The starting design is a 70-residue helical minibinder that rests its first two helices against the N-terminal domain of the RsbT co-antagonist protein RsbRD from Sphingobacterium. Every structure and effect described here is computed, not measured.

Target sequence: MGLSFKKDVLMNWIEEIGKFLRIWTEGHDAFTEPTDPAVFEDAYEKFFEKSRTYFLNLSENELSAYLKTDLQIQQLHPLALTLLFDGLNATDGNQENLLRKAKFILNLAMAETASFAFQDYQYLAMIDNKLKSL

Starting binder sequence: NPRLNFLRKFFTKEEAADYLKSLIEIVEEFIEEEAAKGDSEETKENIEEGEDTLEELEEELEIVEEEISQ

Modelled complex:
Amino acid sequence: MGLSFKKDVLMNWIEEIGKFLRIWTEGHDAFTEPTDPAVFEDAYEKFFEKSRTYFLNLSENELSAYLKTDLQIQQLHPLALTLLFDGLNATDGNQENLLRKAKFILNLAMAETASFAFQDYQYLAMIDNKLKSL
Amino acid sequence: NPRLNFLRKFFTKEEAADYLKSLIEIVEEFIEEEAAKGDSEETKENIEEGEDTLEELEEELEIVEEEISQ
């Protein structure tokens, strides 16, 4: 079950995961070394109460069901970005899996909210560019 | 530059150039669509913002392409 009790709890959750995601969305750091994979594992546990392996093992139908039953609409985009940055960082053979799931969630979130911000087109182009090179 | 920093972390130079070219096309299409809507203050502002973004992307692409050629 998702984190969907009170409005202020959800807003605090959004603020906290936003702080995490801004590491990459703001481009503060030009470190060329891969991010420690534990960073993403900890994020999945902290924000979604699921392991990274849980997400890796979902079929498309299972992922769709999870998104619709376990998460609030406002949580879709942050999950998509977490999977995207995890996928871009991945050296363990899971890059394609993570990127395809990120793309699926991002398209769903945009459709469900009828929101097509330029930033989201940037992320979709990024995913497509990376998948093409695999 | 935040976008270049991000690209240097996760992308090869060739991937980054291809990505920037894709963004340039997206912004160019946006500008064309706004221009077709008419002549409101809102559309003028959107076009100006798009043109500013396009200039930034073209400069960034030039930097990346120079790095590839070296």
């Amino acid at each position: 079950m998702g984190l969907s009790f009170k409005k202020d709890v959800l807003m605090n959750w959004i603020e906290e995961i936003g702080k995490f995601l801004r590491i990459w969305t703001e481009g503060h750091d030009a470190f060329t070394e891969p991010t420690d994979p534990a960073v993403f594992e900890d994020a999945y546990e902290k924000f979604f109460e699921k392991s990274r392996t849980y997400f890796l093992n979902l079929s498309e139908n299972e992922l769709s069901a999870y998104l619709k039953t376990d998460l609030q609409i406002q949580q879709l985009h942050p999950l998509a970005l977490t999977l995207l940055f995890d996928g871009l960082n991945a050296t363990d053979g899971n890059q394609e899996n993570l990127l395809r799931k990120a793309k699926f969630i991002l398209n769903l979130a945009m459709a469900e909210t009828a929101s097509f911000a330029f930033q989201d087109y940037q992320y979709l182009a990024m995913i497509d560019n990376k998948l093409k090179s695999l | 530059n935040p976008r270049l920093n991000f690209l240097r972390k996760f992308f090869t130079k060739e991937e980054a150039a291809d990505y920037l070219k894709s963004l340039i096309e997206i912004v160019e299409e946006f500008i064309e669509e706004e221009a077709a809507k008419g002549d409101s203050e809102e559309t003028k502002e959107n076009i100006e913002e798009g043109e500013d973004t396009l200039e930034e992307l073209e400069e960034e692409l030039e930097i990346v392409e120079e790095e590839i050629s070296q």

In helix 1 and the following loop, binder F6, F10 and F11 cover a hydrophobic patch formed by target W24, F85, L88 and M126. In helix 2, binder E15 forms a salt bridge with target K130 and a hydrogen bond with target S133, while binder Y19, L23 and V27 follow the target helix from M126 to F118. Each variant is made from, and compared with, the best design so far, called the reference.

Changing D to G at position 18 and E to Q at position 56 yields a binder predicted to be tighter. Position 18, in helix 2, only grazes target N129 before and after, and position 56, in helix 3, makes no lasting contact. Nearby, however, binder Y19 and S22 now engage target N129, and binder I26 reaches target Y121. Removing the aspartate may let helix 2 settle closer, although neither substitution is tested alone. This variant becomes the reference.

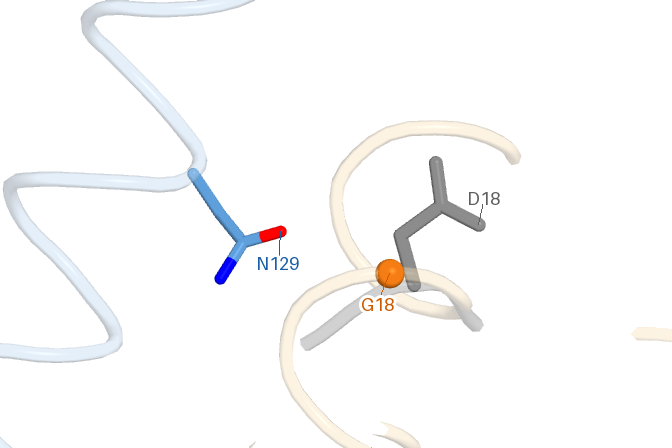
D to G at position 18 beside target N129, with the old side chain gray, the new one orange and target residues blue. In every panel, a dashed line is a polar contact in that particular model; the discussion ignores those that don't recur across predictions.

With F to H at position 6 and Y to R at position 19, the predicted interaction is severely undermined, and no reliable binding mode emerges. Binder F6 lay against target F85, L88 and M126, and binder Y19 against target A125, M126 and N129. Both replacements are more polar, which probably suits these largely nonpolar surfaces poorly.

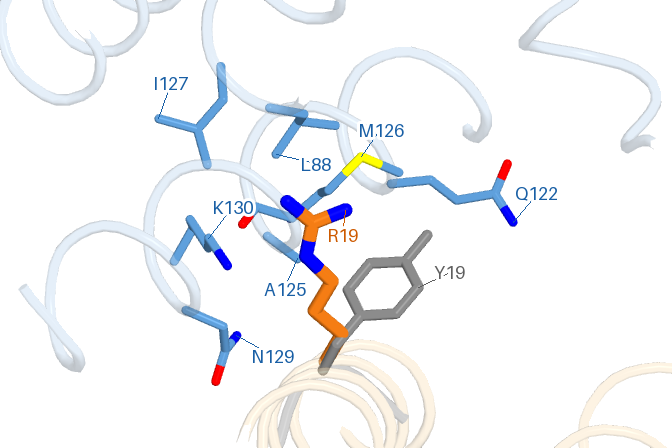
Y to R at position 19, laid onto the reference pose, near target Q122, A125, M126 and N129.

The substitutions F to S at position 10 and G to L at position 18 sharply reduce predicted affinity, leaving the binder's placement uncertain. Serine cannot fill the space that binder F10 occupied against target W24, L88 and N89, and leucine may crowd target N129. Either could be responsible.

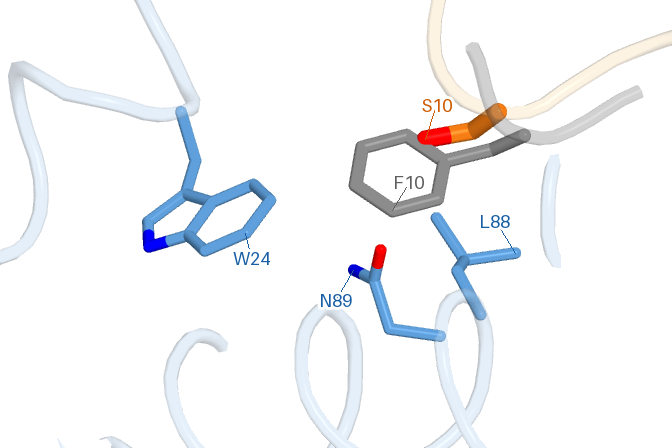
F to S at position 10, with target W24, L88 and N89.

The variant with P to Q at position 2, E to Y at position 15 and I to F at position 26 is greatly impaired in modelled binding and has no dependable pose. Binder P2 was peripheral, but tyrosine cannot reproduce the salt bridge from binder E15 to target K130. Phenylalanine may also be too large where binder I26 met target F118 and Y121.

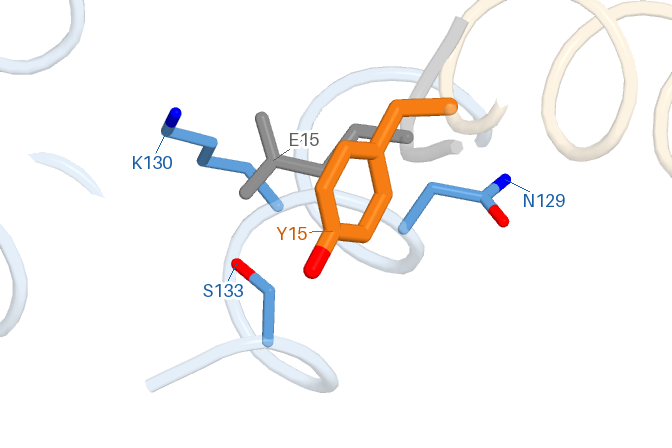
E to Y at position 15, with target N129, K130 and S133.

Introducing F to I at position 10 and E to G at position 15 gives a much looser predicted binder, again without a credible pose. Isoleucine is hydrophobic but lacks the broad ring that lay against target W24 and L88, while glycine offers no side chain to target K130 or S133.

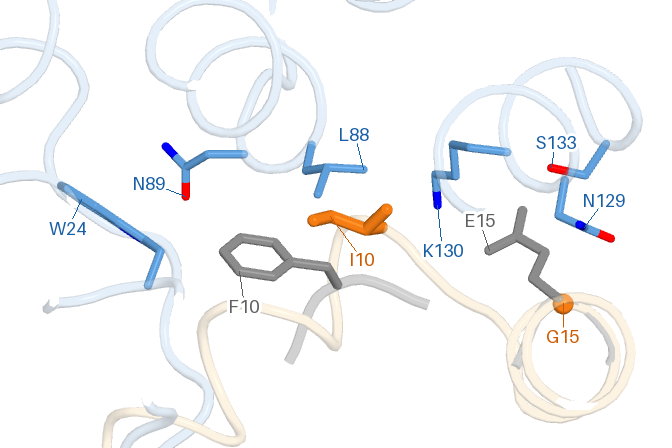
F to I at position 10 and E to G at position 15, laid onto the reference pose, near target W24, L88, K130 and S133.

Owing to K to N at position 9 and G to N at position 18, the computed interaction is strongly weakened. Binder K9 only brushed target E33 and T35, whereas N9 packs against target F31 and hydrogen-bonds to its backbone. Position 18 still just skims target N129. Binder E15 loses its packing on target K130, and binder I26 on target F118, but other contacts appear, so the contacts do not readily explain so large a decline.

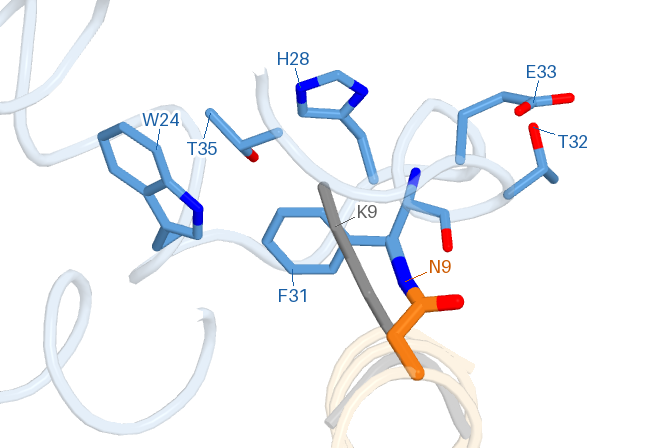
K to N at position 9, near target F31, E33 and T35.

The substitutions K to F at position 9 and F to W at position 11 greatly lower expected affinity, and the complex cannot be modelled with confidence. Binder F11 fitted against target L88, M126 and K130, where the larger indole may lack room. Position 9 also trades a charge near target E33 for an exposed ring.

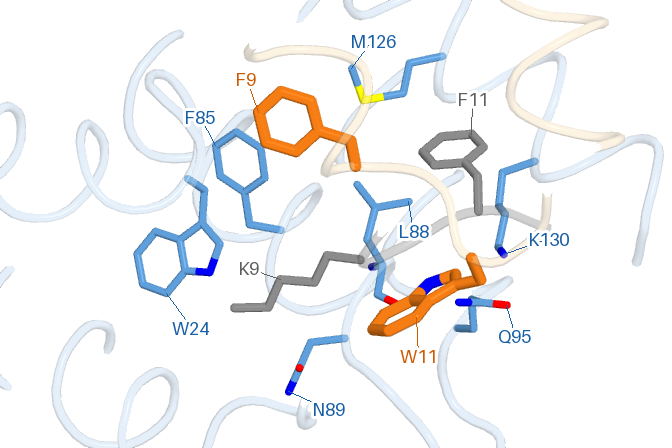
K to F at position 9 and F to W at position 11, laid onto the reference pose, near target W24, L88, M126 and K130.

For S to I at position 22 with L to N at position 23, predicted binding is badly impaired and no convincing arrangement is found. Isoleucine cannot keep the hydrogen bond from binder S22 to target N129. Asparagine, being polar and less favorable in a helix, is probably a poor replacement for the leucine that leaned on target Q122.

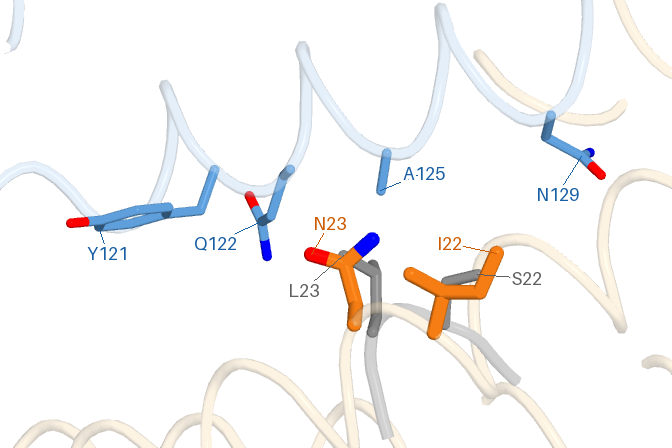
S to I at position 22 and L to N at position 23, with target Y121, Q122, A125 and N129.

Applying K to R at position 9, Y to A at position 19 and F to Y at position 30 produces a tighter binder in prediction. Binder R9 packs against target F31 and hydrogen-bonds to its backbone, though N9 did the same in a poorer variant. Binder A19 still touches target M126 and N129, and binder Y30 reaches target F116, where F30 had no persistent contact. Binder L7 also gains target M126, and binder L23 target F118. The smaller residue at position 19 may permit closer packing, but the credit cannot be divided. All three substitutions are carried forward.

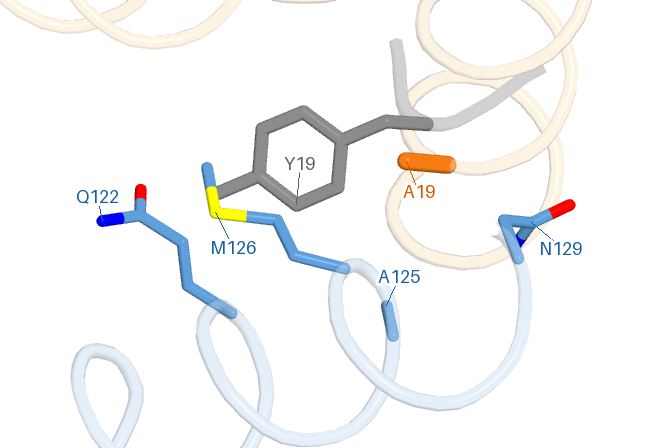
Y to A at position 19, with target Q122, A125, M126 and N129.

With F to L at position 10 and A to H at position 19, the modelled interaction is heavily undermined and its geometry becomes uncertain. Leucine probably covers target W24 and L88 less fully than phenylalanine. Histidine places a polar ring beside target M126, although size alone is an unlikely explanation, since tyrosine was accommodated there earlier.

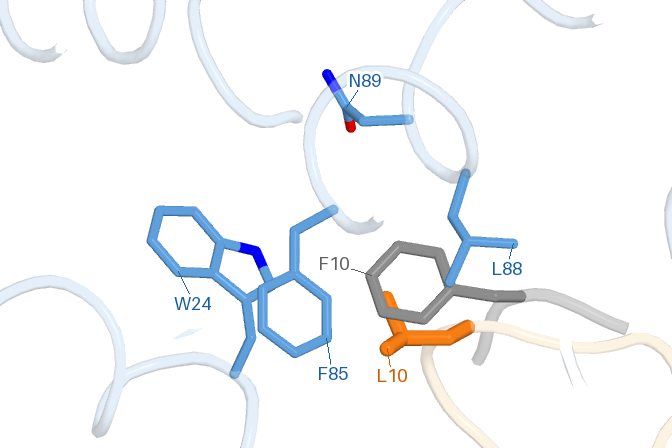
F to L at position 10, with target W24, F85, L88 and N89.

The single substitution S to Q at position 22 enhances predicted affinity. Serine hydrogen-bonded to target N129. Glutamine keeps that bond, reaches target D128 as well and lays its side chain against target A125, while binder L23 gains contact with target Y121. A longer side chain with an amide tip appears to suit this partly nonpolar, partly polar site. The variant becomes the reference.

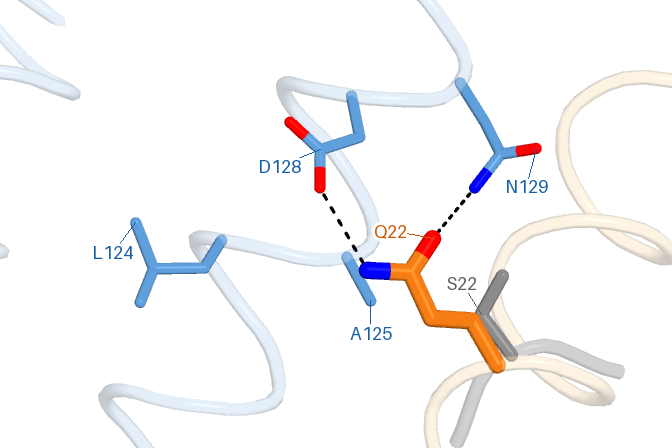
S to Q at position 22, with target L124, A125, D128 and N129.

The variant carrying L to A at position 23 and Y to H at position 30 is much impaired in computed binding. Binder A23 keeps target Q122 but loses target Y121. Binder H30 retains target F116 and exchanges target F118 for packing and a hydrogen bond with target Y121. Further away, binder E15 loses its hold on target S133, suggesting that the smaller side chains shift the whole helix.

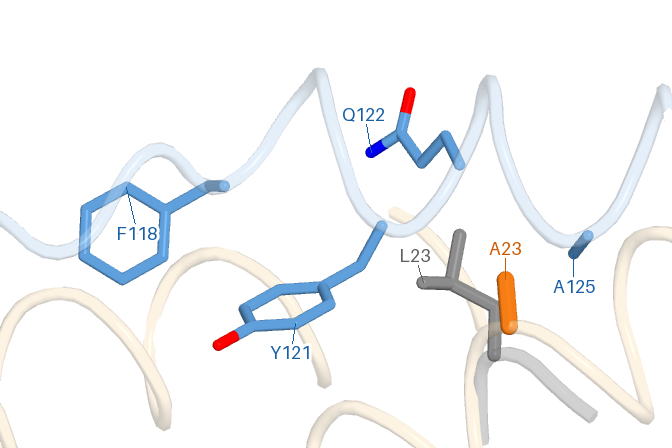
L to A at position 23, with target F118, Y121, Q122 and A125.

Combining F to R at position 6, F to W at position 11 and E to L at position 15 yields a far looser predicted binder with no trustworthy pose. The changes put a charge against target F85 and L88, enlarge the ring beside target M126 and remove the acid that paired with target K130. Any of these could be damaging.

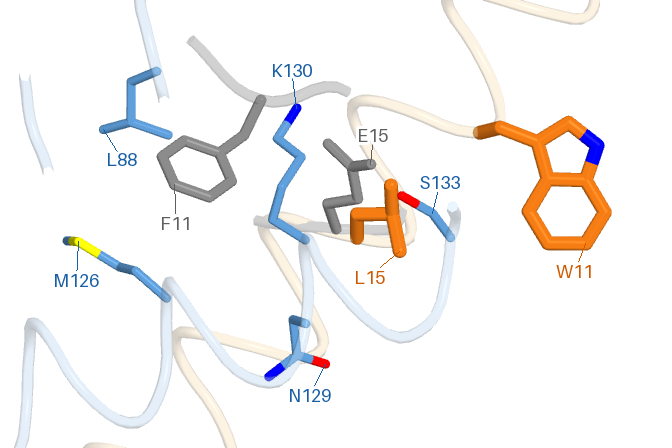
F to W at position 11 and E to L at position 15, laid onto the reference pose, near target L88, M126, K130 and S133.

Owing to F to V at position 11 and A to L at position 19, the predicted interaction is greatly weakened. Valine gives up the packing against target L88, M126 and K130 and merely grazes target N129. Binder L19 keeps target A125 and M126 but not N129, and binder F6 loses target L88. The hydrophobic cluster seems to loosen, though neither substitution is isolated.

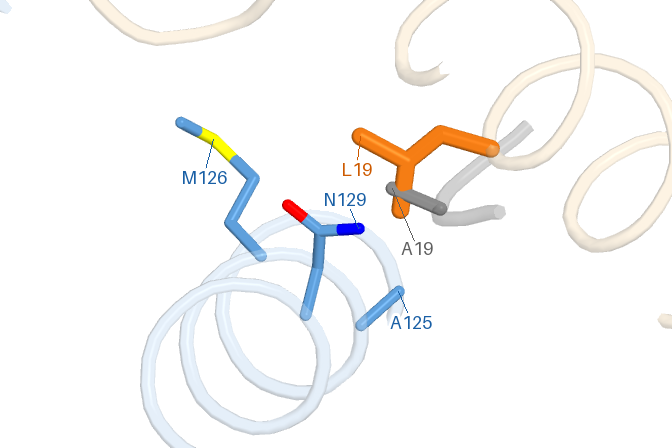
A to L at position 19, with target A125, M126 and N129.

The substitutions G to N at position 50 and T to R at position 53 raise expected affinity. Neither of these helix 3 positions touched the target consistently before. Now binder N50 rests against target F116 and binder R53 against target F118. Long or flat polar groups can cover an aromatic ring while staying partly solvated, which may explain the gain. Both are carried forward.

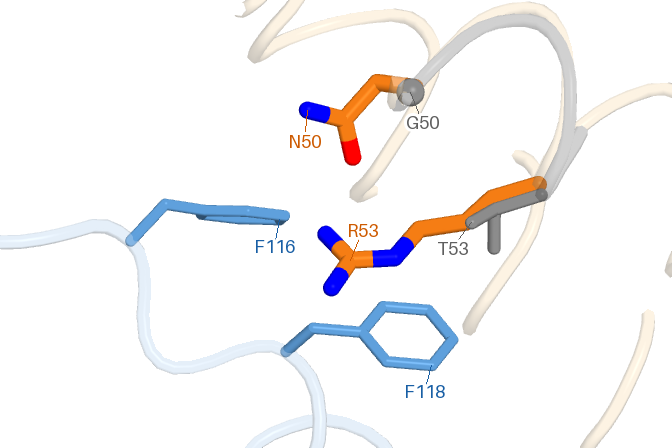
G to N at position 50 and T to R at position 53, with target F116 and F118.

For N to S at position 5, predicted binding is essentially unchanged. Binder N5 only brushed target G27 and serine makes no lasting contact, so this edge position seems to contribute little. The reference is retained.

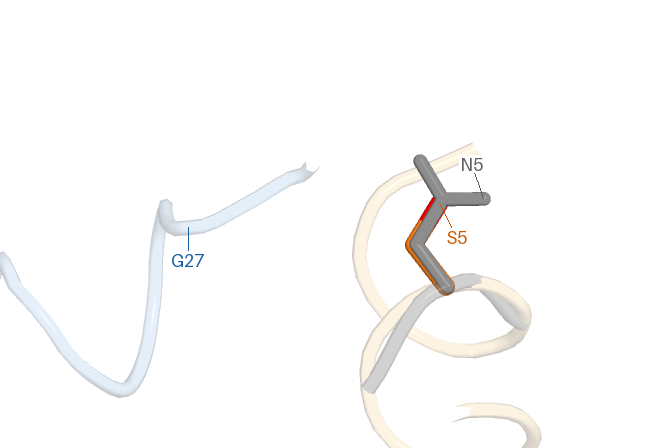
N to S at position 5, beside target G27.

Applying G to S at position 18, Q to M at position 22 and R to I at position 53 gives a much looser binder in prediction. Binder S18 still hydrogen-bonds to target N129, and binder I53 still meets target F118. Binder M22 keeps target A125 but forfeits the hydrogen bonds to target D128 and N129, a plausible cost. Binder A19 also loses target A125 and M126, and binder N50 loses target F116.

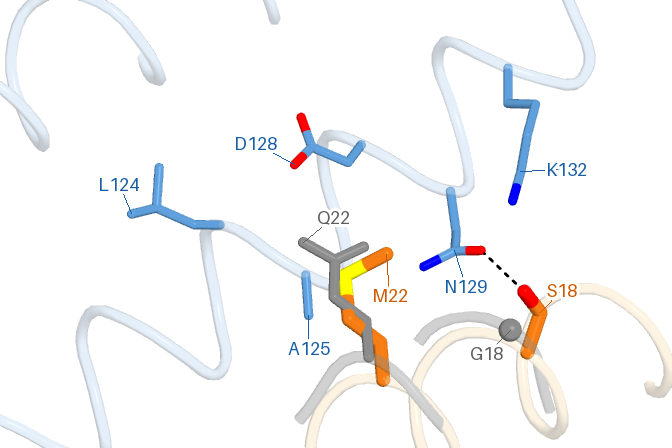
G to S at position 18 and Q to M at position 22, near target A125, D128 and N129.

The best design is the variant that introduced N50 and R53. It also carries R9, G18, A19, Q22, Y30 and Q56, has a confidently modelled interface and is predicted to bind far better than the start.

Final binder sequence: NPRLNFLRRFFTKEEAAGALKQLIEIVEEYIEEEAAKGDSEETKENIEENEDRLEQLEEELEIVEEEISQ

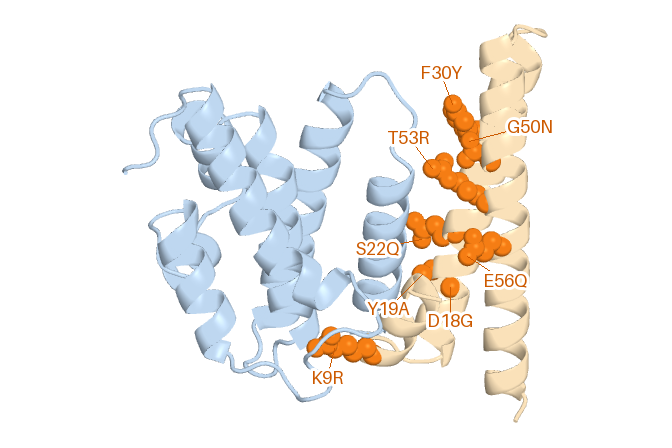
The final complex, with the target pale blue, the binder pale orange and side chains that differ from the start as orange spheres.

Against this target, the predictions favor phenylalanines at binder positions 6, 10 and 11 over the patch formed by target W24, F85, L88 and M126, with glutamate at position 15 facing target K130 and S133. Along the target helix, they favor glycine and alanine at binder positions 18 and 19, and glutamine at position 22 to bond with target D128 and N129. Around target F116, F118 and Y121, they favor aliphatic residues at binder positions 23, 26 and 27, tyrosine at 30, and asparagine and arginine at 50 and 53.

They disfavor replacing the three phenylalanines, removing the acid at position 15, shrinking position 23 or making position 22 nonpolar. These warnings all derive from combined substitutions, and the glutamine at position 22 is the only predicted gain isolated to one residue.